The target in this tutorial was a DUF5659 domain-containing protein from Planctomycetaceae, and the sequence shown may be only one domain of it. "DUF" marks a domain of unknown function. The binder was a nanobody, a single antibody domain that usually meets its target through three loops, CDR1, CDR2 and CDR3, carried on a framework. Every structure described here was a computer model, and every binding outcome was a prediction scored from such models, not a measurement.

Target sequence: MSRSVNVVAMVKDGERFVFLFDAESAPQLLQTFGHYAADPELNFTWYDAAVLSQRVRQLQAEAKETTTKFRRSA
Starting binder sequence: QVKLEESGGGLVQAGGSLRLSCAASGRTSSINAMGWFRQTPGKERELVAAIYVEDGFTHYADSVKGRFTISRDNAKSTVYLQMNSLKPEDTAVYYCAAIVLAIEREYWGPGTQVTVSS

The two are predicted to dock like this:
């Protein structure tokens, strides 16, 4: 089982938002946060998107320090 | 504290272009994201475009993709919204906003009117 996949999560009003990503899929995940923030029917704001985006960037920086190869898991 | 000042709004004919600017002043080094919202009377404001300061990543509402471009001047804490191929539906008050995550705050400008005539 690969450990090259990263997880970011947020709990809001009892609801869990959980996302998996790797270095290749990180840009798509950041776009997903933006789409969620633009969706008026989701309890997900651009502030929430900024919080999760910051965490994604932190995890990417940590992964670059270890310099590992990994494949995106879908 | 962060203060935001918009400029560049005005009246333009459909098909035309405008460039909005938002200058941030104060404790700007802690800003994580800046963006543009718009609001028409009787409707909730909507996110138009956002840019993340750390890496320049951008997001756009579907209604403006391909027509609007957000950019940032790294040296000045200023963001721009280039609005091309404007439509009457783009008529709104446009607000600049910024997020500072370290103190859990959102900041808003006073807004600038954009009016697109047919």
């Amino acid at each position: 089982m690969s450990r090259s996949v990263n997880v970011v999560a947020m709990v809001k009003d009892g609801e869990r938002f959980v996302f998996l990503f790797d270095a290749e899929s990180a840009p798509q995940l950041l776009q997903t946060f933006g789409h969620y923030a633009a969706d008026p029917e989701l309890n997900f704001t651009w502030y929430d998107a900024a919080v999760l985006s910051q965490r994604v960037r932190q995890l990417q920086a940590e992964a670059k320090e270890t310099t590992t190869k990994f494949r995106r898991s879908a | 504290q962060v203060k935001l000042e918009e400029s560049g709004g005005g009246l333009v004919q459909a098909g035309g272009s405008l460039r909005l600017s938002c200058a941030a002043s104060g404790r700007t080094s802690s800003i994580n994201a800046m963006g543009w919202f718009r609001q028409t009377p009787g409707k909730e404001r909507e996110l138009v475009a956002a840019i993340y300061v750390e890496d320049g990543f951008t997001h756009y509402a579907d209604s403006v993709k391909g027509r609007f471009t957000i950019s940032r001047d790294n040296a000045k804490s200023t963001v721009y919204l280039q609005m091309n191929s404007l439509k009457p539906e783009d008529t709104a008050v446009y607000y600049c906003a910024a997020i500072v995550l370290a103190i859990e705050r959102e900041y808003w400008g006073p807004g600038t009117q954009v009016t697109v005539s047919s």

Residues were numbered sequentially along each chain as shown, so binder numbers do not follow an antibody scheme. Both chains have a residue 50, 54 and 57, so the owner is named wherever confusion is possible.

In the starting model, the nanobody sat against helical parts of the target, centered on the target's Trp46. Around that large aromatic side chain gathered the binder's Phe37 and Leu47 from the framework, Ala50 from CDR2, and Ala97 and Ile99 from CDR3. Leu101 of CDR3 lay against the target's Tyr47, Ala50, Val51 and Gln54, and Glu106 also met Tyr47. CDR2 covered the rest: Tyr52 touched the target's Ala50, Ser53 and Arg57, Glu54 leaned on Arg57, Asp55 formed a salt bridge with that same arginine, Phe57 covered Leu30 and Gln31, and the His59 side chain hydrogen-bonded to the backbone of Gly34. Each trial below edited the best design so far, and an edit was carried forward only if its prediction beat that design.

Trial 1 tested F57L in CDR2. The log entry read: F57L versus the starting design, predicted better. Phe57 had rested on the target's Leu30 and Gln31, while Leu57 kept only Leu30. Elsewhere, the binder's Leu47 gained contact with the target's Ala37 and Ala38, and His59 reached Gln31 but gave up its hydrogen bond to the Gly34 backbone. Leucine is smaller than phenylalanine but still greasy, so it plausibly suited Leu30 while letting neighbors settle differently. The contacts alone did not settle why it came out ahead. F57L was carried forward.

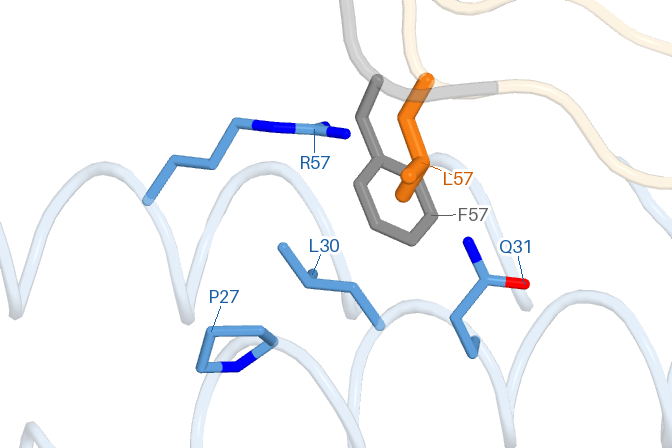
Close-up of F57L, with the old side chain gray, the new one orange, and target residues Pro27, Leu30, Gln31 and Arg57 blue. The close-ups each come from a single predicted structure, whose polar contacts are dashed; some don't hold up in repeat predictions, and the text doesn't count them.

Trial 2 paired Y52L in CDR2 with I99L in CDR3. Our calculations indicated that the pair strongly disfavored complex formation with the target. Before the change, the Tyr52 side chain hydrogen-bonded to the backbone of the target's Ala50 and lay against Ala50 and Arg57, while Ile99 touched Trp46, Tyr47 and Ala50. The model could not place the double variant reliably, so its new contacts were unknown. Leucine cannot replace tyrosine's hydrogen bond, which may have contributed, but the pair could not show how the blame was shared. The best design so far still carried only F57L.

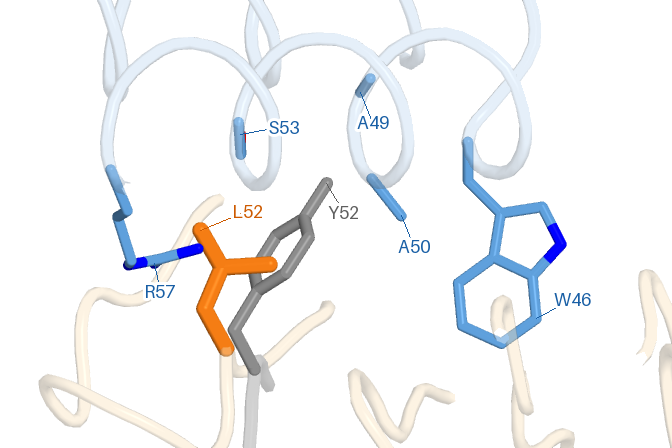
Close-up of Y52L from the paired edit, with target residues Trp46, Ala49, Ala50, Ser53 and Arg57.

Trial 3 tested Y52L alone. Note on Y52L: predicted binding went down, though less severely than with the pair. Tyr52 had held the hydrogen bond to the Ala50 backbone and its contacts with Ala50 and Arg57, whereas Leu52 only grazed the target's Ser53. The likely reason was the loss of both the hydroxyl and the broad aromatic ring. The edit was dropped.

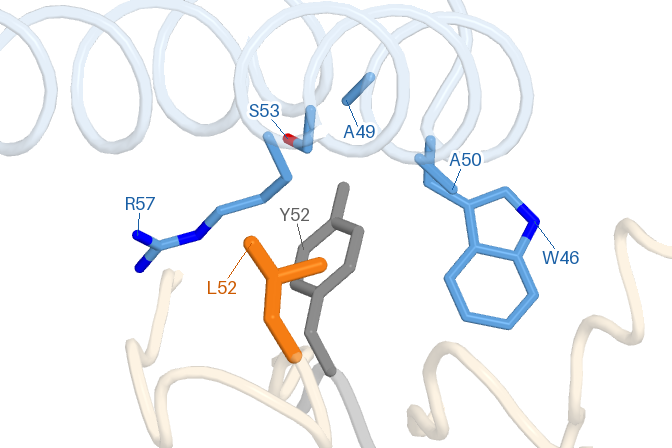
Close-up of Y52L as a single edit, with target residues Trp46, Ala49, Ala50, Ser53 and Arg57.

Trial 4 combined A97I and I99V, both in CDR3. Flag on this pair: a large predicted loss of affinity. Ala97 had met the target's Trp46, and Ile99 had touched Trp46, Tyr47 and Ala50. The variant had no dependable placement to compare with these. One edit added bulk beside Trp46 and the other removed some, so a poorer fit around that ring was a reasonable guess, but the trial could not say which edit mattered. Neither was kept.

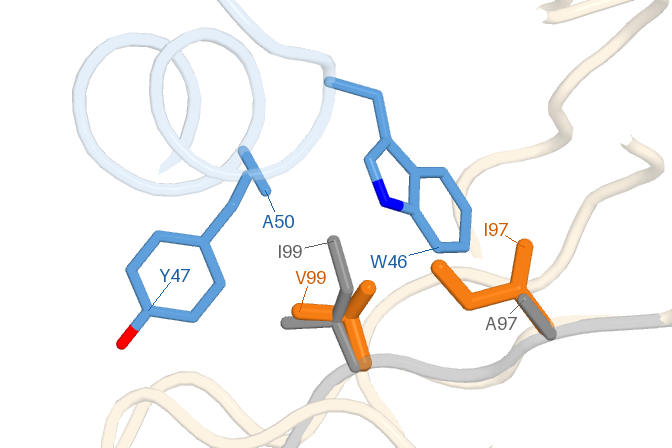
Close-up of A97I and I99V, laid onto the earlier design's pose, with target residues Trp46, Tyr47 and Ala50.

Trial 5 tested G35L in CDR1. It seemed that G35L, placed in the best design so far, was strongly unfavorable to predicted binding. Gly35 had only brushed the target's Trp46, and the leucine variant could not be placed with confidence. Glycine has no side chain, so the likely problem was that leucine's bulk had no room at this spot. The glycine stayed.

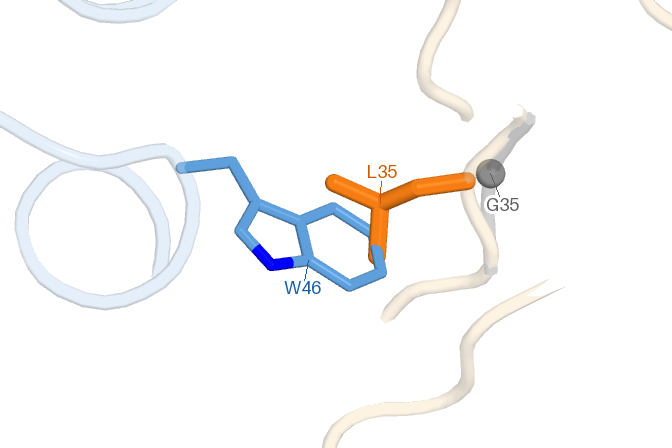
Close-up of G35L, laid onto the earlier design's pose, with target residue Trp46.

Trial 6 tested D55W in CDR2. With D55W installed, the binder was predicted to be about equivalent. Asp55 had formed a salt bridge with the target's Arg57. Trp55 gave that up but spread over Leu30, Arg57 and Gln60, and the His59 side chain gained a hydrogen bond to the backbone of Leu30. The broad aromatic surface may have made up for the lost charge pairing. A tie did not displace the best design so far, so Asp55 remained.

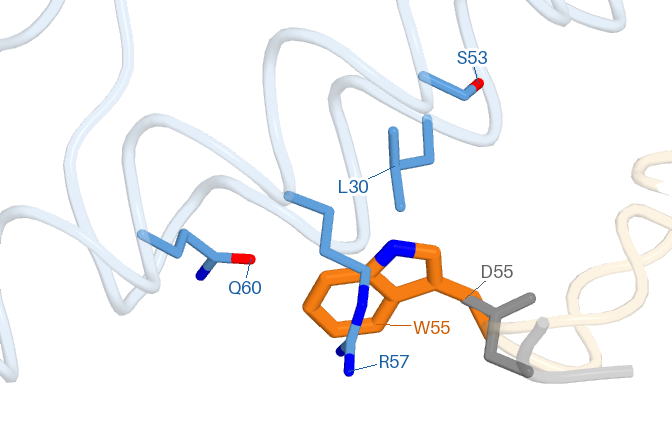
Close-up of D55W, with target residues Leu30, Ser53, Arg57 and Gln60.

Trial 7 tested R105F in CDR3. The log entry read: R105F versus the best design so far, predicted far worse. Arg105 had made only slight contact with the target's Tyr47, and the phenylalanine variant gave no trustworthy placement. The edit swapped a charged, flexible side chain for a rigid, greasy one, but so small a contact did not explain so large a drop. Arg105 was retained.

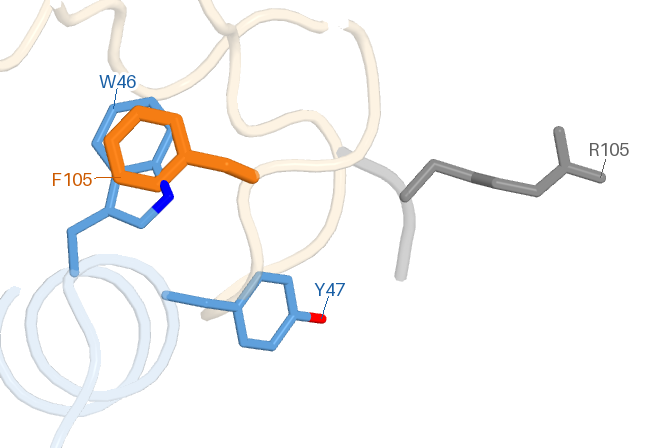
Close-up of R105F, laid onto the earlier design's pose, with target residues Trp46 and Tyr47.

Trial 8 tested N32D in CDR1. Our calculations indicated that N32D disfavored complex formation with the target. Asn32 had sat at the fringe of the interface, just reaching the target's Gln54, and Asp32 did much the same. The binder's Leu47 lost its contact with Ala38. The edit added a negative charge at nearly unchanged size, which may have been unwelcome, but the contacts gave only weak support for any reason. The asparagine stayed.

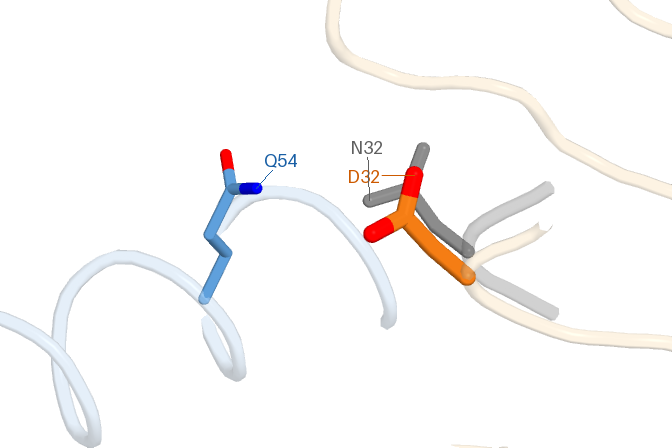
Close-up of N32D, with target residue Gln54.

Trial 9 returned to the same position with N32S. Note on N32S: predicted binding went down. The shorter serine no longer held steady contact with the target, so the light touch on Gln54 disappeared, and Leu47 again lost Ala38. Since both the charged and the shortened replacement fell behind, the neutral amide of asparagine looked like the better match here, though the evidence was thin. Asn32 was kept.

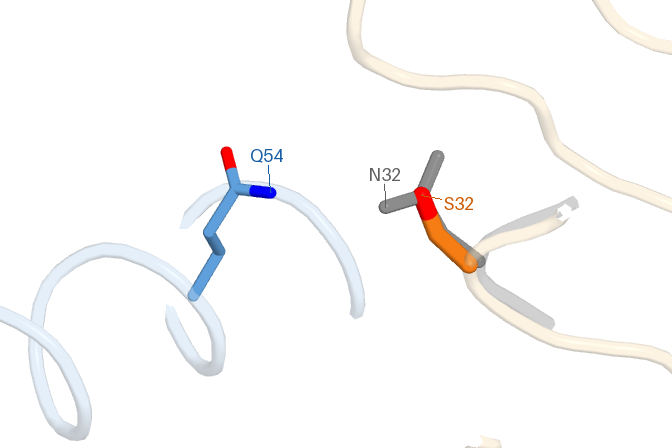
Close-up of N32S, with target residue Gln54.

Trial 10 tested T58N in CDR2. Flag on T58N: a probable no-op for predicted affinity. Thr58 had just reached the target's Gln31, and Asn58 made no lasting contact, while the binder's Ala33 newly met Trp46. Exchanging one small polar side chain for another at the rim probably had little to act on. The best design so far was unchanged.

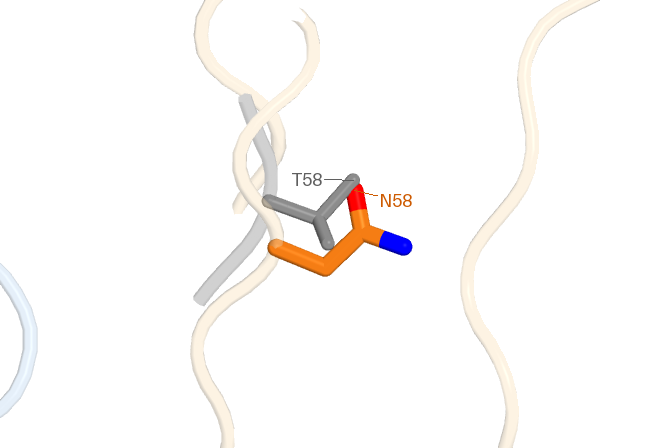
Close-up of T58N, where no target residue lies close enough to be drawn.

Trial 11 tested L101Q in CDR3. It seemed that L101Q, placed in the best design so far, was strongly unfavorable to predicted binding. Leu101 had lain against Tyr47, Ala50, Val51 and Gln54 of the target, and the glutamine variant could not be placed reliably. Much of that surface is nonpolar, so a polar amide was probably a poor substitute for leucine. Leu101 stayed.

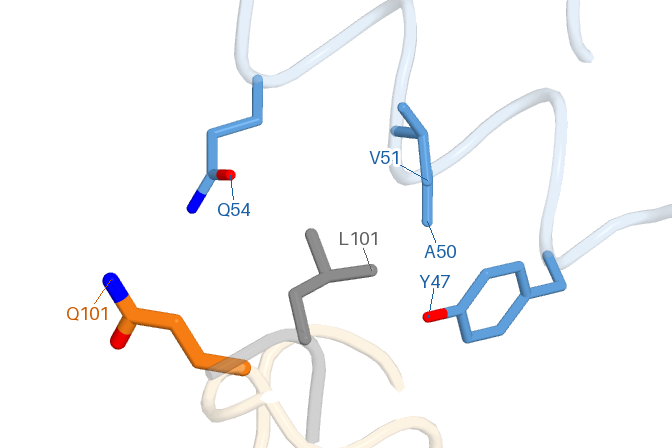
Close-up of L101Q, laid onto the earlier design's pose, with target residues Tyr47, Ala50, Val51 and Gln54.

Trial 12 paired D55A in CDR2 with I99L in CDR3. With both installed, the binder was predicted to be superior. Asp55 had formed the salt bridge with the target's Arg57; Ala55 lost it, but its backbone hydrogen-bonded to Arg57. Leu99 kept the contacts with Trp46 and Tyr47 and let go of Ala50. Around them, Ala33 and Tyr52 came onto Trp46 and the His59 side chain hydrogen-bonded to the backbone of His35, while Leu47 lost Ala38, His59 lost Gln31 and Glu106 lost Tyr47. A fuller nonpolar cluster around Trp46 may have outweighed the missing salt bridge, but the gain belonged to the pair. Both edits joined F57L in the best design so far.

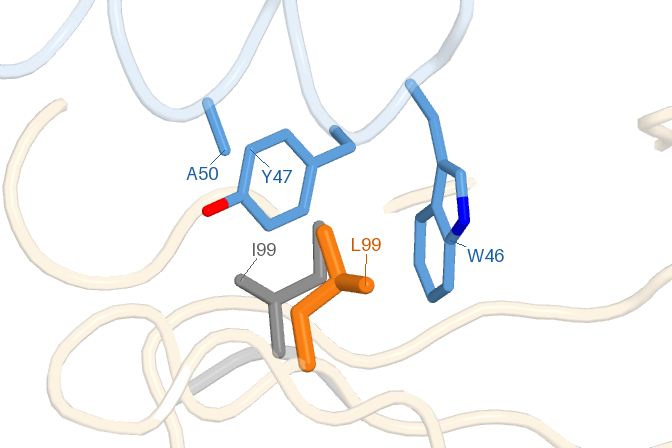
Close-up of I99L from the paired edit, with target residues Trp46, Tyr47 and Ala50.

Trial 13 tested L57N in CDR2. The log entry read: L57N versus the best design so far, predicted far worse. Leu57 had covered the target's Leu30 and Gln31, and the asparagine variant had no reliable placement. A polar side chain was probably a poor partner for Leu30, where both phenylalanine and leucine had offered a greasy surface. Leu57 remained.

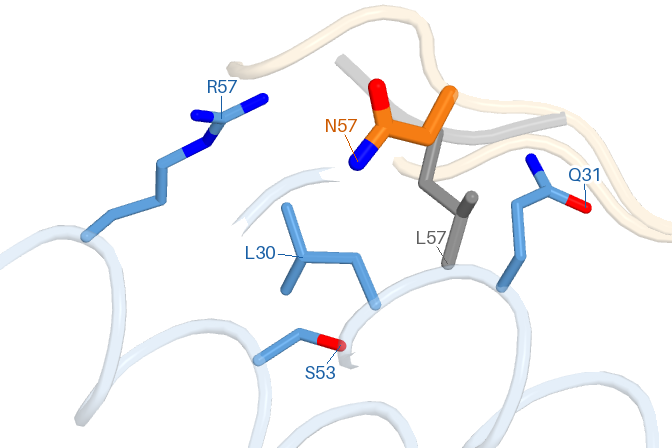
Close-up of L57N, laid onto the earlier design's pose, with target residues Leu30, Gln31, Ser53 and Arg57.

Trial 14 brought back Y52L, now in the updated design. Our calculations indicated that Y52L strongly disfavored complex formation with the target. Tyr52 had by then moved onto Trp46, Ala49 and Ala50, and the leucine variant could not be placed with confidence. Losing the aromatic ring beside Trp46 was the likely cost. Tyr52 stayed.

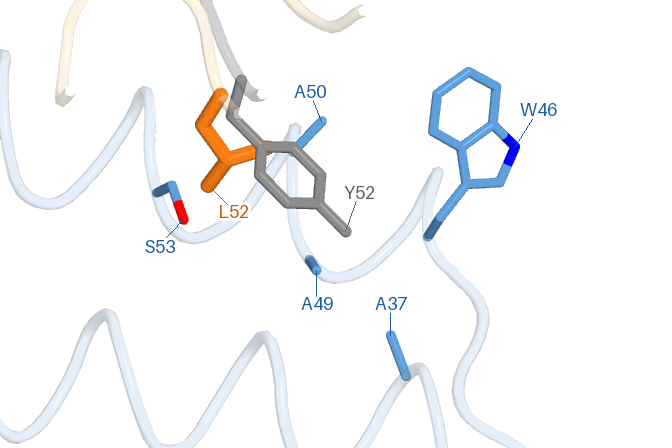
Close-up of Y52L in the updated design, with target residues Ala37, Trp46, Ala49, Ala50 and Ser53.

Trial 15 tested L57F, which restored the starting residue at that position. Note on L57F: predicted binding went up, and by a large margin. Leu57 had touched Leu30 and Gln31, whereas Phe57 met Leu30 and Ser53. Nearby, Asn32 gained a hydrogen bond to the target's Gln54, His59 regained Gln31, and Glu106 reached Trp46. Leucine had been favored here before D55A and I99L arrived, so size alone could not be the reason; the altered surroundings probably changed which side chain fit. Phe57 was carried forward with Ala55 and Leu99.

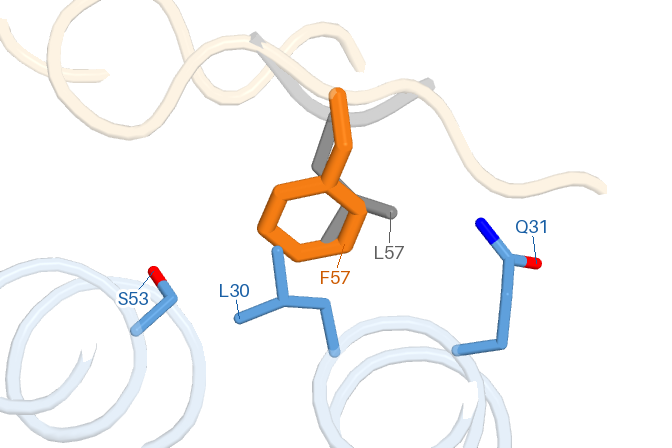
Close-up of L57F, with target residues Leu30, Gln31 and Ser53.

Trial 16 tested G56D in CDR2. Flag on G56D: a probable no-op for predicted affinity. Gly56 had only skimmed the target's Arg57. In the variant, the backbone of Asp56 hydrogen-bonded to Arg57, and His59 formed a hydrogen bond with His35. The new acid made no salt bridge with Arg57 in the model, which may be why the added charge brought no net benefit. Gly56 stayed.

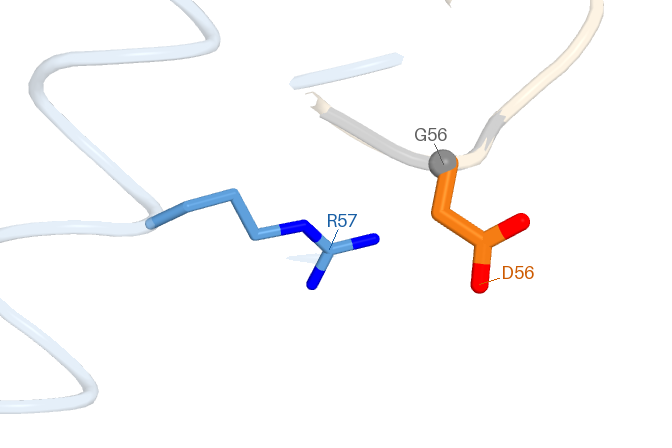
Close-up of G56D, with target residue Arg57.

Trial 17 paired A50P in CDR2 with I103T in CDR3. It seemed that the pair, placed in the best design so far, was inconsequential for predicted binding. The binder's Ala50 had made only light contact with the target's Trp46, and Pro50 rested on it more fully. Residue 103 had no steady contact before or after. The extra nonpolar contact was apparently too small to matter, or was offset by something the contacts did not show. Neither edit was adopted.

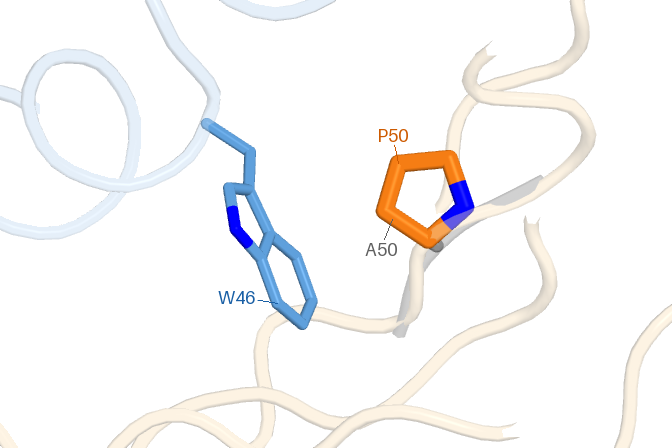
Close-up of A50P from the paired edit, with target residue Trp46.

Trial 18 tested E54K in CDR2. With E54K installed, the binder was predicted to be far inferior. Both Glu54 and Lys54 lay against the target's Gln54, so the direct contact survived. The surroundings shifted, however: Leu47 lost Ala37, Tyr52 lost Trp46, and His59 lost Gln31 while its side chain gained a hydrogen bond to the Gly34 backbone. Reversing the charge near the target's positively charged Arg57 was a plausible cause. Glu54 was kept.

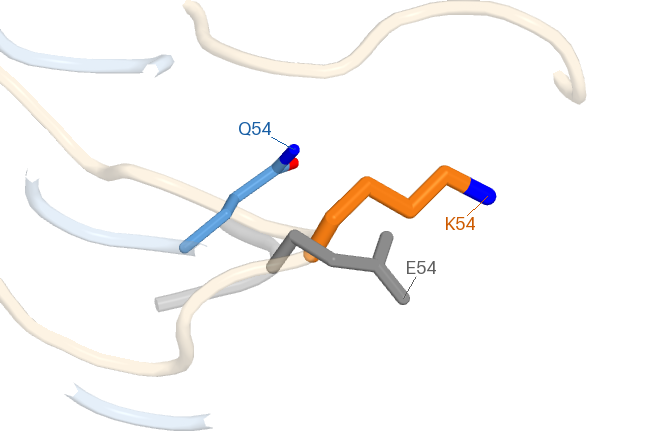
Close-up of E54K, with target residue Gln54.

The best design overall was therefore the one reached with L57F. It differed from the starting design only by D55A and I99L, since position 57 had returned to phenylalanine, and it was predicted to bind far better than the start.

Final binder sequence: QVKLEESGGGLVQAGGSLRLSCAASGRTSSINAMGWFRQTPGKERELVAAIYVEAGFTHYADSVKGRFTISRDNAKSTVYLQMNSLKPEDTAVYYCAALVLAIEREYWGPGTQVTVSS

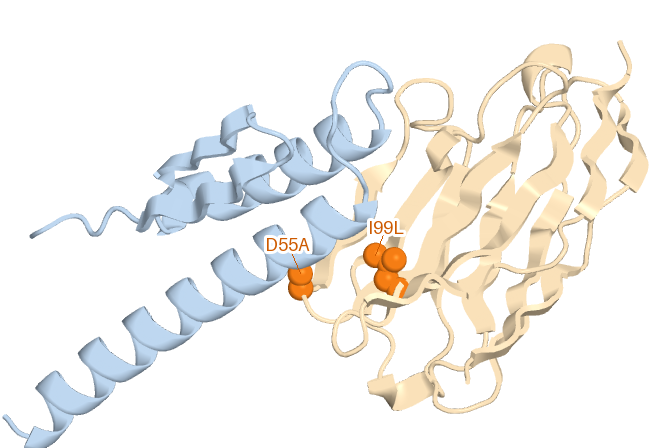
The whole final complex, with the target pale blue, the binder pale orange, and the side chains that differ from the start shown as orange spheres.

Taken together, the predictions favored a binder that surrounded the target's Trp46 with nonpolar and aromatic side chains. In the final model, Ala33, Phe37, Tyr52, Ala97 and Leu99 all met that residue. Tyrosine was the clearest need at position 52, where leucine lost ground each time it was tried. Position 101 favored a greasy leucine over a polar glutamine against Tyr47, Ala50 and Val51. Position 57 also called for a greasy side chain over Leu30, with phenylalanine or leucine preferred according to the surroundings, and asparagine a poor choice. Leucine at position 99 did well alongside D55A, but its separate effect was never isolated.

Polar groups mattered mostly around this core. Asparagine at position 32 was favored over aspartate and serine, and glutamate at position 54 over lysine. The salt bridge from Asp55 to the target's Arg57 looked expendable, since tryptophan there held even and alanine was part of an improved pair. The predictions advised against adding bulk at Gly35 or replacing Arg105 with phenylalanine, although the reason for the latter stayed unclear. Positions 56 and 58 tolerated the single changes tried, which made them less promising places to seek large gains. Whether any of these designs truly binds remained unknown.